A tryptophan on a β-strand, flanked by nonpolar side chains with charged residues farther out, marks the binding site on this target, a bacterial glyoxalase/fosfomycin resistance/dioxygenase domain-containing protein. The binder is an antibody Fv. Every structure and outcome here is a computed prediction, and nothing has been measured in an assay.

Target sequence: MYLGHFSVSLAVKDIRKSLTFYEALGFEKLDGDVEQNWLILKSGEAKIGLFQGMFEEDLLTFNPSDARALEKALKDKGIEPETGTSGDEGPAHFVLKDPDGRTILVDQF

Starting design: VH: EVQLVQSGAEVKKPGSSVKVSCKASGGISPTNLISWVRQAPGQGLEWMGVILPKFGITNYAQKFQGRVTITADESTSTAYMELSSLRSEDTAVYYCARRNILFPFFMYWGQGTLVTVSS VL: NFMLTQPHSVSESPGKTVTISCTRSSGSIGSNYVQWYQQRPGSAPTTVIYEDSERPSGVPDRFSGSIDSSSNSASLTISGLKTEDEADYYCQSLDTSLNEYVFGGGTKLTVL

Folding the sequences together gives this model.
Amino acid sequence: MYLGHFSVSLAVKDIRKSLTFYEALGFEKLDGDVEQNWLILKSGEAKIGLFQGMFEEDLLTFNPSDARALEKALKDKGIEPETGTSGDEGPAHFVLKDPDGRTILVDQF
Amino acid sequence: EVQLVQSGAEVKKPGSSVKVSCKASGGISPTNLISWVRQAPGQGLEWMGVILPKFGITNYAQKFQGRVTITADESTSTAYMELSSLRSEDTAVYYCARRNILFPFFMYWGQGTLVTVSS
Amino acid sequence: NFMLTQPHSVSESPGKTVTISCTRSSGSIGSNYVQWYQQRPGSAPTTVIYEDSERPSGVPDRFSGSIDSSSNSASLTISGLKTEDEADYYCQSLDTSLNEYVFGGGTKLTVL
Repeated sequence: MYLGHFSVSLAVKDIRKSLTFYEALGFEKLDGDVEQNWLILKSGEAKIGLFQGMFEEDLLTFNPSDARALEKALKDKGIEPETGTSGDEGPAHFVLKDPDGRTILVDQF
Repeated sequence: EVQLVQSGAEVKKPGSSVKVSCKASGGISPTNLISWVRQAPGQGLEWMGVILPKFGITNYAQKFQGRVTITADESTSTAYMELSSLRSEDTAVYYCARRNILFPFFMYWGQGTLVTVSS
Repeated sequence: NFMLTQPHSVSESPGKTVTISCTRSSGSIGSNYVQWYQQRPGSAPTTVIYEDSERPSGVPDRFSGSIDSSSNSASLTISGLKTEDEADYYCQSLDTSLNEYVFGGGTKLTVL
């Protein structure tokens, strides 16, 4: 079972302060617009999303090749998604909560 | 496998507007972006703009600023591109393309919509 | 803002190797990732390389991408050329100052 690429999307209160902080850590802008309150930053293989006023909480994000197969396999292991996939084919996503309430977005592109 | 289905070809007169639709199968996740890219006959690819459909956030290429409007309807999983004040040089195939916000490549492309602007 | 310059056309025989260049006019080629798209006549483009050197699932490993900072360019290399590789190829990168996607002018590959 392979979850694919990992990243984190951070819900930030002040995107300009967050940008300054992560730039000091060596991150560089990959995409987004600070004036539109979203940024994608990278340092080597690490990617971090900064979002002000868009997500209510931080997201752990995975990009698998087949989200529907993963959802089924997890259900067979007794892990029920908070929000399941829809439809039978094409891009899909589902949402999990870990035991501490962290939100995991599984998002097939 | 058809992931993005675009509306049919159009013939338009100079000075008019065109609105092309792009329906995304499988729904739209919060991290999906829809871009519009055009290609004039015998020419290369030209990026026009993007929408983050979940949030309605758009960004347009400077060349099209003021003439292009990109919108989305979450309930139908459909993005739209409207180009106004059409000129003959706007004759092109218009593509929608889908990407994830974290990856800088267009994973899925629509089949293209030919827009012909003729007098 | 910057431009990406590609040769207008390249040709090579089946079984051989071809390299298509993509040169950035200002600023560093390494400032953002480079993508490569293949477009066959009458079809929409498809991605063959993303993030400089990564292949999407289903793209053969005879397709490879690389960056050369000394020439300020990216390259798409196709080894073991097949007639099915005959297509137009476009490089692409994001201009983070304008938040615009920039495509190269395209290269017509002929396999003869």

Numbering runs sequentially along each chain and follows no antibody scheme. Each trial edits the incumbent, the best design so far.

Problem: What do heavy-chain T31Y and light-chain N32F do to the predicted strength of the complex?

Solution: They weaken it greatly in the model, so the start remains the incumbent. Heavy-chain Thr31, in CDR-H1, hydrogen-bonds to target Asp107; tyrosine instead lies against target Phe55, Leu59 and Leu105. In CDR-L1, light-chain Phe32 touches target Leu30 but lacks asparagine's hydrogen bond to its backbone. Both edits trade a polar bond for bulk, and either could be responsible.

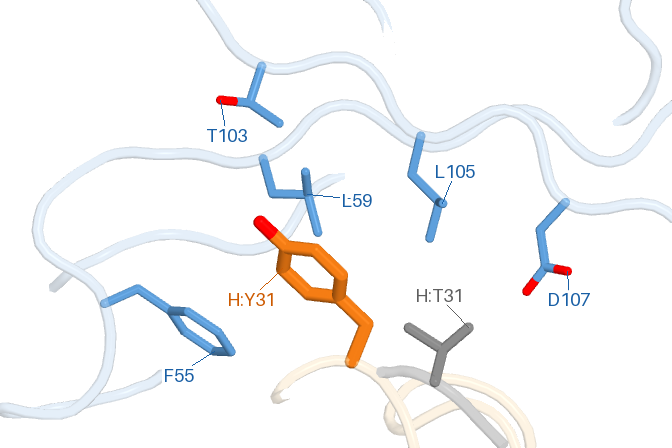
Heavy-chain T31Y, with the old side chain gray, the new one orange, and target Phe55, Leu59, Leu105 and Asp107 blue. Throughout, dashed lines are the polar contacts of just the one model drawn; only those that persist from model to model count as bonds in the text.

Problem: Would the heavy-chain L52F variant be expected to bind more weakly than the incumbent, or more strongly?

Solution: More strongly, by prediction, and it becomes the incumbent. In CDR-H2, heavy-chain Leu52 rests on target Trp38, whereas phenylalanine reaches target Phe51, Met54 and Phe55. The larger, flat ring probably fills this nonpolar patch better.

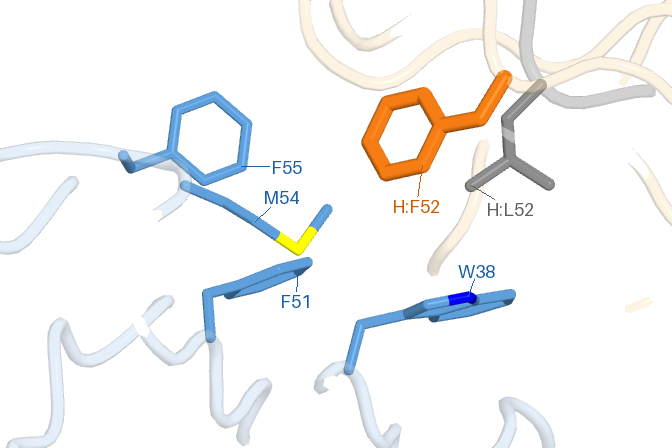
Heavy-chain L52F beside target Trp38, Phe51, Met54 and Phe55.

Problem: Are heavy-chain I101R and Y108W deleterious to predicted binding?

Solution: Yes, the pair is modelled as deleterious and is dropped. In CDR-H3, heavy-chain Ile101 nestles against target Trp38, Ile40 and Phe51. Arginine hydrogen-bonds to target Ser9 but loses Trp38 and brings charge into nonpolar surroundings. Heavy-chain Trp108 still covers target Pro91 and Phe109, without tyrosine's bond to the Phe109 backbone. Either change could be costly.

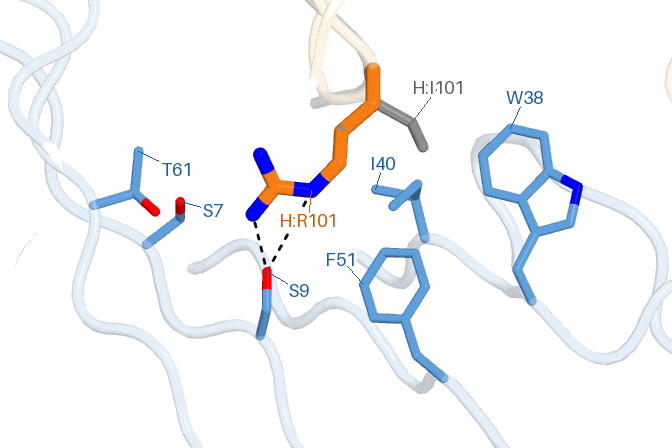
Heavy-chain I101R among target Ser9, Trp38, Ile40 and Phe51.

Problem: What does heavy-chain P104D do to the strength of the modelled complex?

Solution: It is predicted to weaken it, and the incumbent stands. Neither residue makes a lasting target contact from this CDR-H3 position, yet nearby heavy-chain Leu102 loses touch with target Ile40. Proline restricts the backbone, so it may help hold the loop in a useful shape.

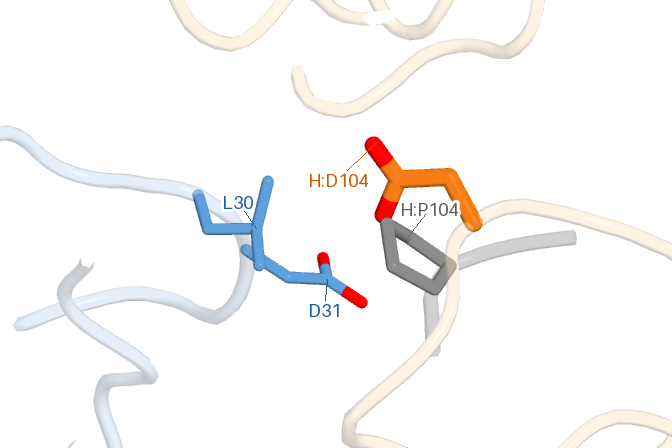
Heavy-chain P104D with target Leu30 and Asp31.

Problem: With heavy-chain R99S and F103Y, would predicted binding be weaker or stronger?

Solution: Probably neither; it is computed to be roughly equal, and the incumbent stays. Within CDR-H3, serine gives up the salt bridge from heavy-chain Arg99 to target Asp31, while heavy-chain Tyr103 keeps target Phe109 but loses His5. Heavy-chain Pro104 newly meets target Leu30, but the contacts do not really explain why the losses cost so little.

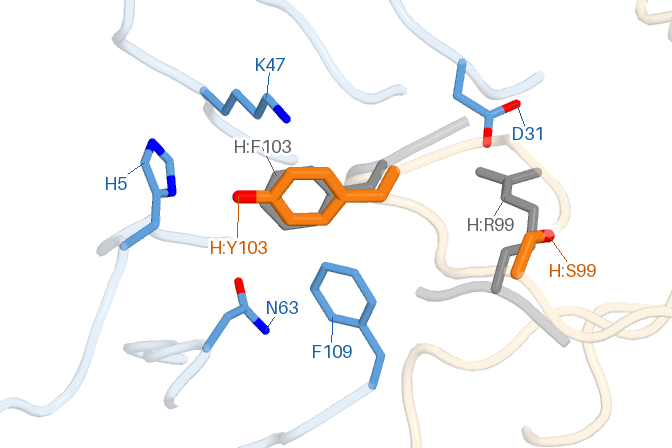
Heavy-chain R99S and F103Y with target His5, Asp31 and Phe109.

Problem: Are heavy-chain F52K and M107L expected to harm binding?

Solution: Yes, the predicted harm is severe, and neither is kept. Heavy-chain Lys52 touches target Trp38 and Met54, giving up the ring's contacts with target Phe51 and Phe55. In CDR-H3, heavy-chain Leu107 meets target Phe109 as methionine does. Charge in the nonpolar patch is the likelier cause, though this trial cannot separate the edits.

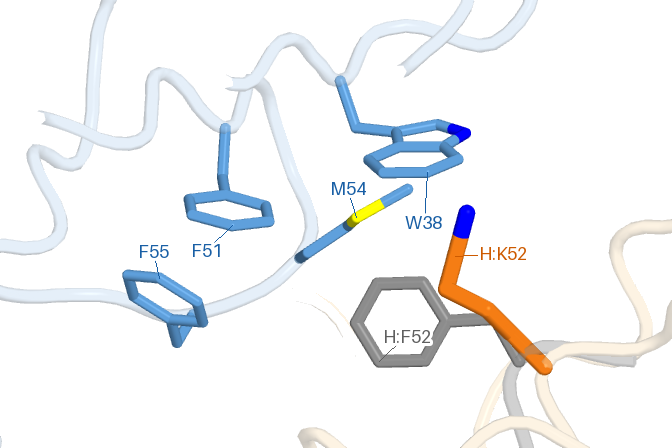
Heavy-chain F52K beside target Trp38, Phe51, Met54 and Phe55.

Problem: How do heavy-chain S29Y and light-chain N32W affect the computed strength of the complex?

Solution: They lower it sharply in the prediction and are discarded. Heavy-chain Ser29, in CDR-H1, touches target His93 and hydrogen-bonds to Asp107; tyrosine exchanges these for target Val95 and Leu105. Light-chain Trp32 lies against target Leu30, which asparagine only grazes, and bonds to its backbone. Meanwhile, heavy-chain Gln3 in the framework leaves target Gly90 and Pro91, suggesting that the added bulk disturbs the fit.

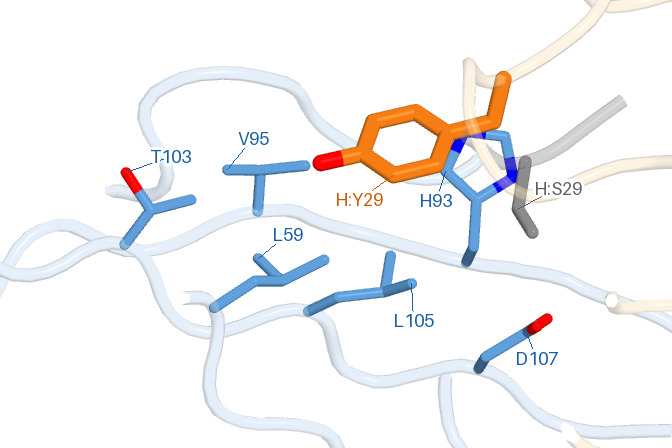
Heavy-chain S29Y near target His93, Val95, Leu105 and Asp107.

Problem: Would heavy-chain R98Y with Y108R be predicted to bind more weakly than the incumbent, or more strongly?

Solution: More weakly, the model suggests, so the incumbent holds. These positions sit at opposite ends of CDR-H3. Heavy-chain Tyr98 loses arginine's contact with target Pro91. Heavy-chain Arg108 keeps that proline but loses both the packing and the backbone bond at target Phe109. Thinner coverage of these target loop residues may explain the decline.

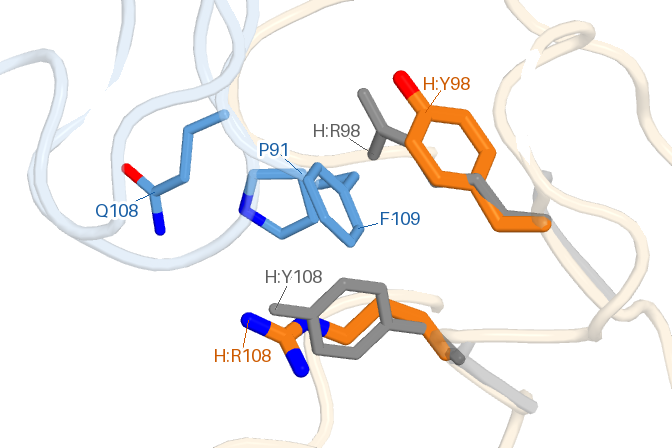
Heavy-chain R98Y and Y108R with target Pro91, Gln108 and Phe109.

Problem: Are light-chain L94F and Y101R deleterious to modelled binding?

Solution: No, they are predicted to be neutral and are not carried forward. Both CDR-L3 positions face target Asp31. Light-chain Phe94 touches it as leucine does, and light-chain Arg101 turns a hydrogen bond into a salt bridge. Pairing charges means stripping water from them, which may cancel the gain.

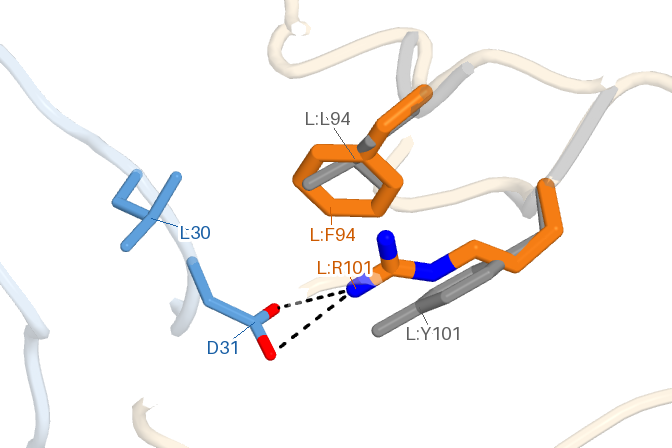
Light-chain L94F and Y101R beside target Leu30 and Asp31.

Problem: What does heavy-chain F52R do to the predicted strength of the complex?

Solution: It weakens the modelled complex greatly, so phenylalanine stays. Arginine lies along target Trp38 and Phe51 but loses Met54 and Phe55, and heavy-chain Pro30 and Thr31 part from target Leu105. As a lone edit, it supports the inference that this patch tolerates charge poorly.

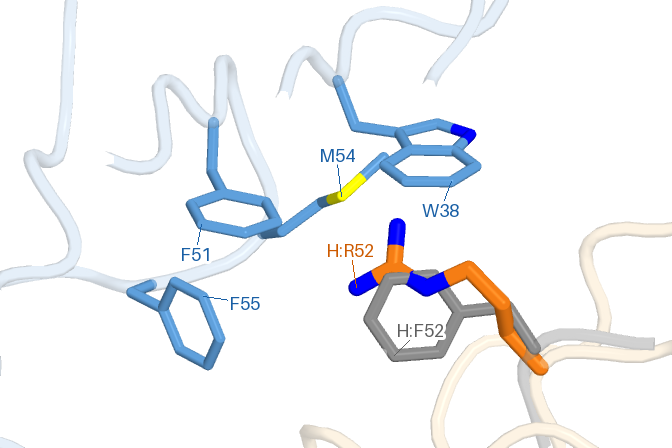
Heavy-chain F52R with target Trp38, Phe51, Met54 and Phe55.

Problem: Would heavy-chain M107A with light-chain Y33F make expected binding weaker or stronger?

Solution: Probably neither; the prediction is about level, leaving the incumbent in place. Heavy-chain Ala107 only brushes target Phe109, where methionine makes fuller contact. In CDR-L1, light-chain Phe33 retains tyrosine's contacts with target Leu30 and Lys42. Neither the long side chain nor the hydroxyl appears essential.

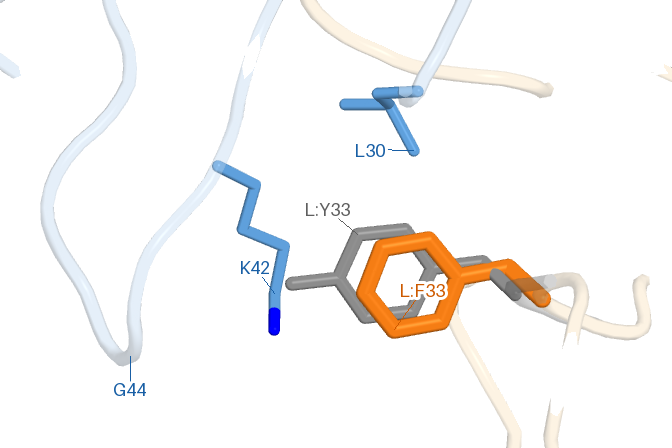
Light-chain Y33F near target Leu30, Lys42 and Gly44.

Problem: Are heavy-chain N100S and M107A deleterious to computed binding?

Solution: No, they are predicted to be advantageous, and both enter the incumbent. In CDR-H3, heavy-chain Asn100 hydrogen-bonds to target Asp107, whereas serine settles against target Phe109. Heavy-chain Ala107 keeps methionine's contact with that same ring. Smaller side chains may let the loop fit around it more easily. The earlier neutral pair containing M107A points toward the serine or the combination, but neither edit is tested alone.

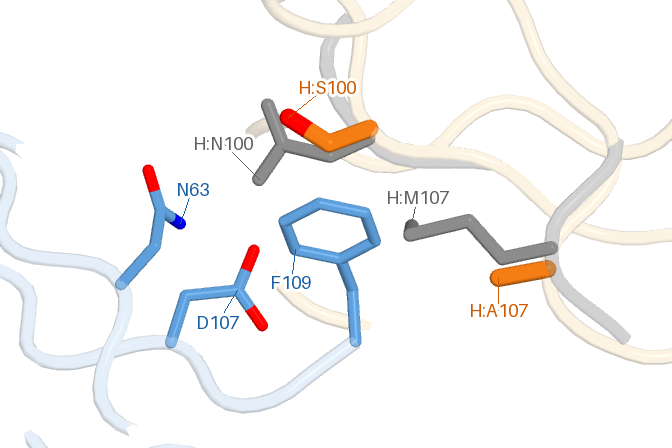
Heavy-chain N100S and M107A with target Asn63, Asp107 and Phe109.

Problem: What does light-chain T96V do to the strength of the modelled complex?

Solution: Nothing notable is predicted, and the incumbent is unchanged. Light-chain Thr96, in CDR-L3, rests against target Lys29 and makes a backbone hydrogen bond with it. Valine, similar in size but nonpolar, merely skims target Lys29 and Leu30. The lost contacts may matter little, or small shifts in heavy-chain packing may offset them.

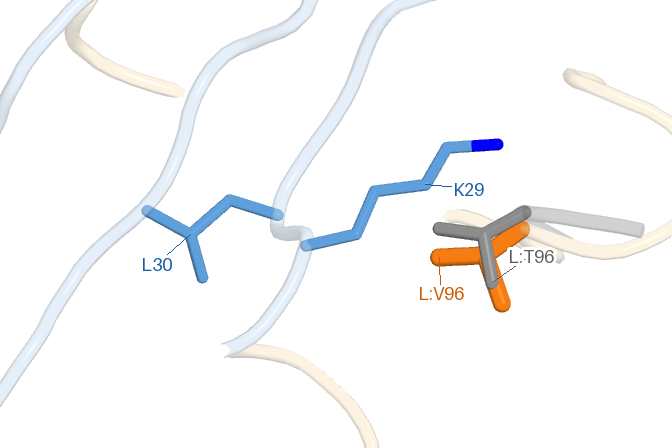
Light-chain T96V beside target Lys29 and Leu30.

Problem: Would heavy-chain L102F with light-chain T96Q be expected to bind more weakly than the incumbent, or more strongly?

Solution: Far more strongly, by prediction, and this variant becomes the incumbent. In CDR-H3, heavy-chain Phe102 keeps leucine's contacts with target Ser7, Lys47 and Thr61, including the backbone hydrogen bond with Lys47, and adds target Ile40. Light-chain Gln96 bonds to the backbone of target Lys29, without threonine's packing, and light-chain Tyr101 gains a bond to target Asp31. The ring plausibly covers the target's strands more fully, but the credit belongs to the pair.

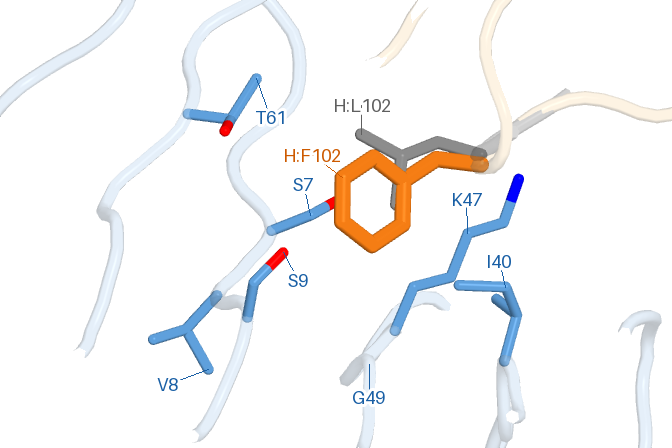
Heavy-chain L102F among target Ser7, Ile40, Lys47 and Thr61.

Problem: Is heavy-chain F103Q deleterious to predicted binding?

Solution: Yes, it is modelled as deleterious and is set aside. Heavy-chain Phe103 spans target His5, Asn63 and Phe109, while glutamine retains only Phe109. A flexible polar side chain seems a poor substitute for the broad ring, consistent with tyrosine being tolerated here in an earlier pair.

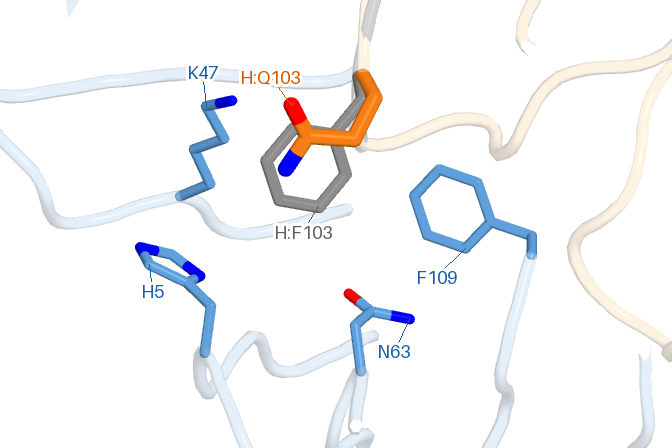
Heavy-chain F103Q near target His5, Asn63 and Phe109.

Problem: What do heavy-chain F52D and light-chain Q96W do to the computed strength of the complex?

Solution: They are predicted to weaken it greatly, and the incumbent stands. Heavy-chain Asp52 abandons target Trp38 and Phe51 and hardly reaches Gln36 and Met54. Light-chain Trp96 replaces glutamine's hydrogen bond with packing across target Lys29 through Gly32 and Leu39, and the antibody shifts on the target. Charge at heavy-chain position 52 is again a likely cause, though the tryptophan may contribute.

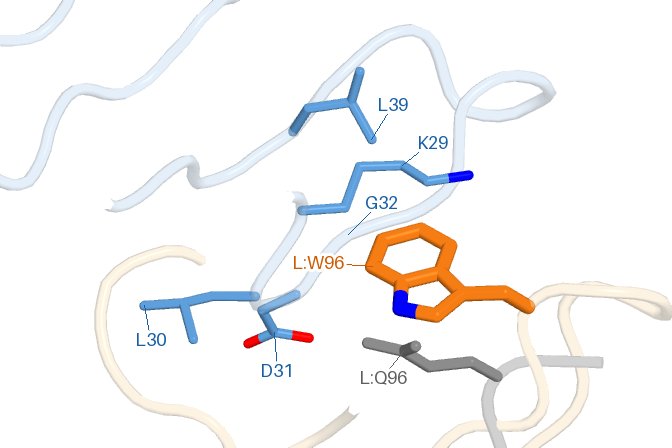
Light-chain Q96W with target Lys29, Leu30, Asp31, Gly32 and Leu39.

Problem: With heavy-chain G26E and F52W, would predicted binding be weaker or stronger?

Solution: Weaker, most likely, in the model, and neither edit is kept. Heavy-chain Glu26, in CDR-H1, preserves glycine's backbone hydrogen bond to target Ser86. Heavy-chain Trp52 keeps target Trp38 and Phe51 and adds Met54 and Phe55, but heavy-chain Ser29 and Pro30 each lose some packing. Tryptophan may crowd CDR-H1, or that loop may need glycine's flexibility; the contacts do not settle it.

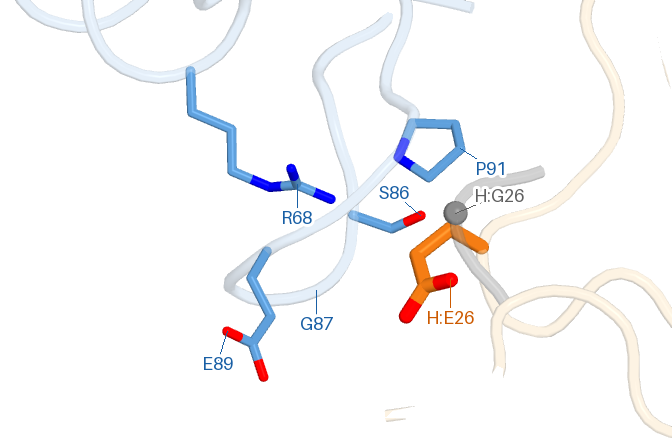
Heavy-chain G26E near target Arg68, Ser86 and Glu89.

The best design overall carries heavy-chain L52F, N100S, L102F and M107A with light-chain T96Q. It is predicted to bind far better than the start, and its interface is modelled with confidence.

Final design: VH: EVQLVQSGAEVKKPGSSVKVSCKASGGISPTNLISWVRQAPGQGLEWMGVIFPKFGITNYAQKFQGRVTITADESTSTAYMELSSLRSEDTAVYYCARRSIFFPFFAYWGQGTLVTVSS VL: NFMLTQPHSVSESPGKTVTISCTRSSGSIGSNYVQWYQQRPGSAPTTVIYEDSERPSGVPDRFSGSIDSSSNSASLTISGLKTEDEADYYCQSLDQSLNEYVFGGGTKLTVL

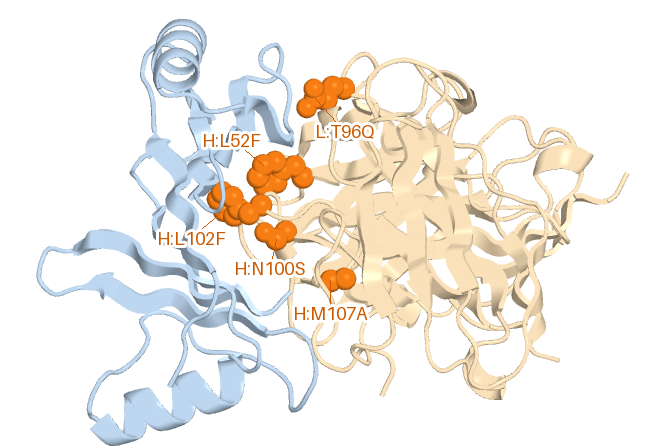
The final complex, with the target pale blue, the binder pale orange and the side chains that differ from the start as orange spheres.

Against this target, the predictions favor nonpolar heavy-chain side chains laid across the strands. The clearest preference is phenylalanine at heavy-chain position 52, facing target Trp38 and Phe51. Leucine does less well there, as does tryptophan in a paired edit. In CDR-H3, the favored arrangement has heavy-chain Ile101 on the same patch, Phe102 over target Ser7, Ile40, Lys47 and Thr61, and an aromatic ring at heavy-chain position 103 beside target Phe109. Heavy-chain Pro104 probably shapes this loop, and the small heavy-chain Ser100 and Ala107 are favored together.

Around that core, the preferred design keeps heavy-chain Ser29 and Thr31 small and polar, bonded to target Asp107, and heavy-chain Arg98 and Tyr108 against target Pro91, although the evidence comes from paired edits. CDR-L3 appears more tolerant, with light-chain Gln96 favored alongside heavy-chain Phe102. The predictions argue most strongly against charge at heavy-chain position 52, and against bulky aromatics at heavy-chain position 29 or 31 combined with another at light-chain position 32.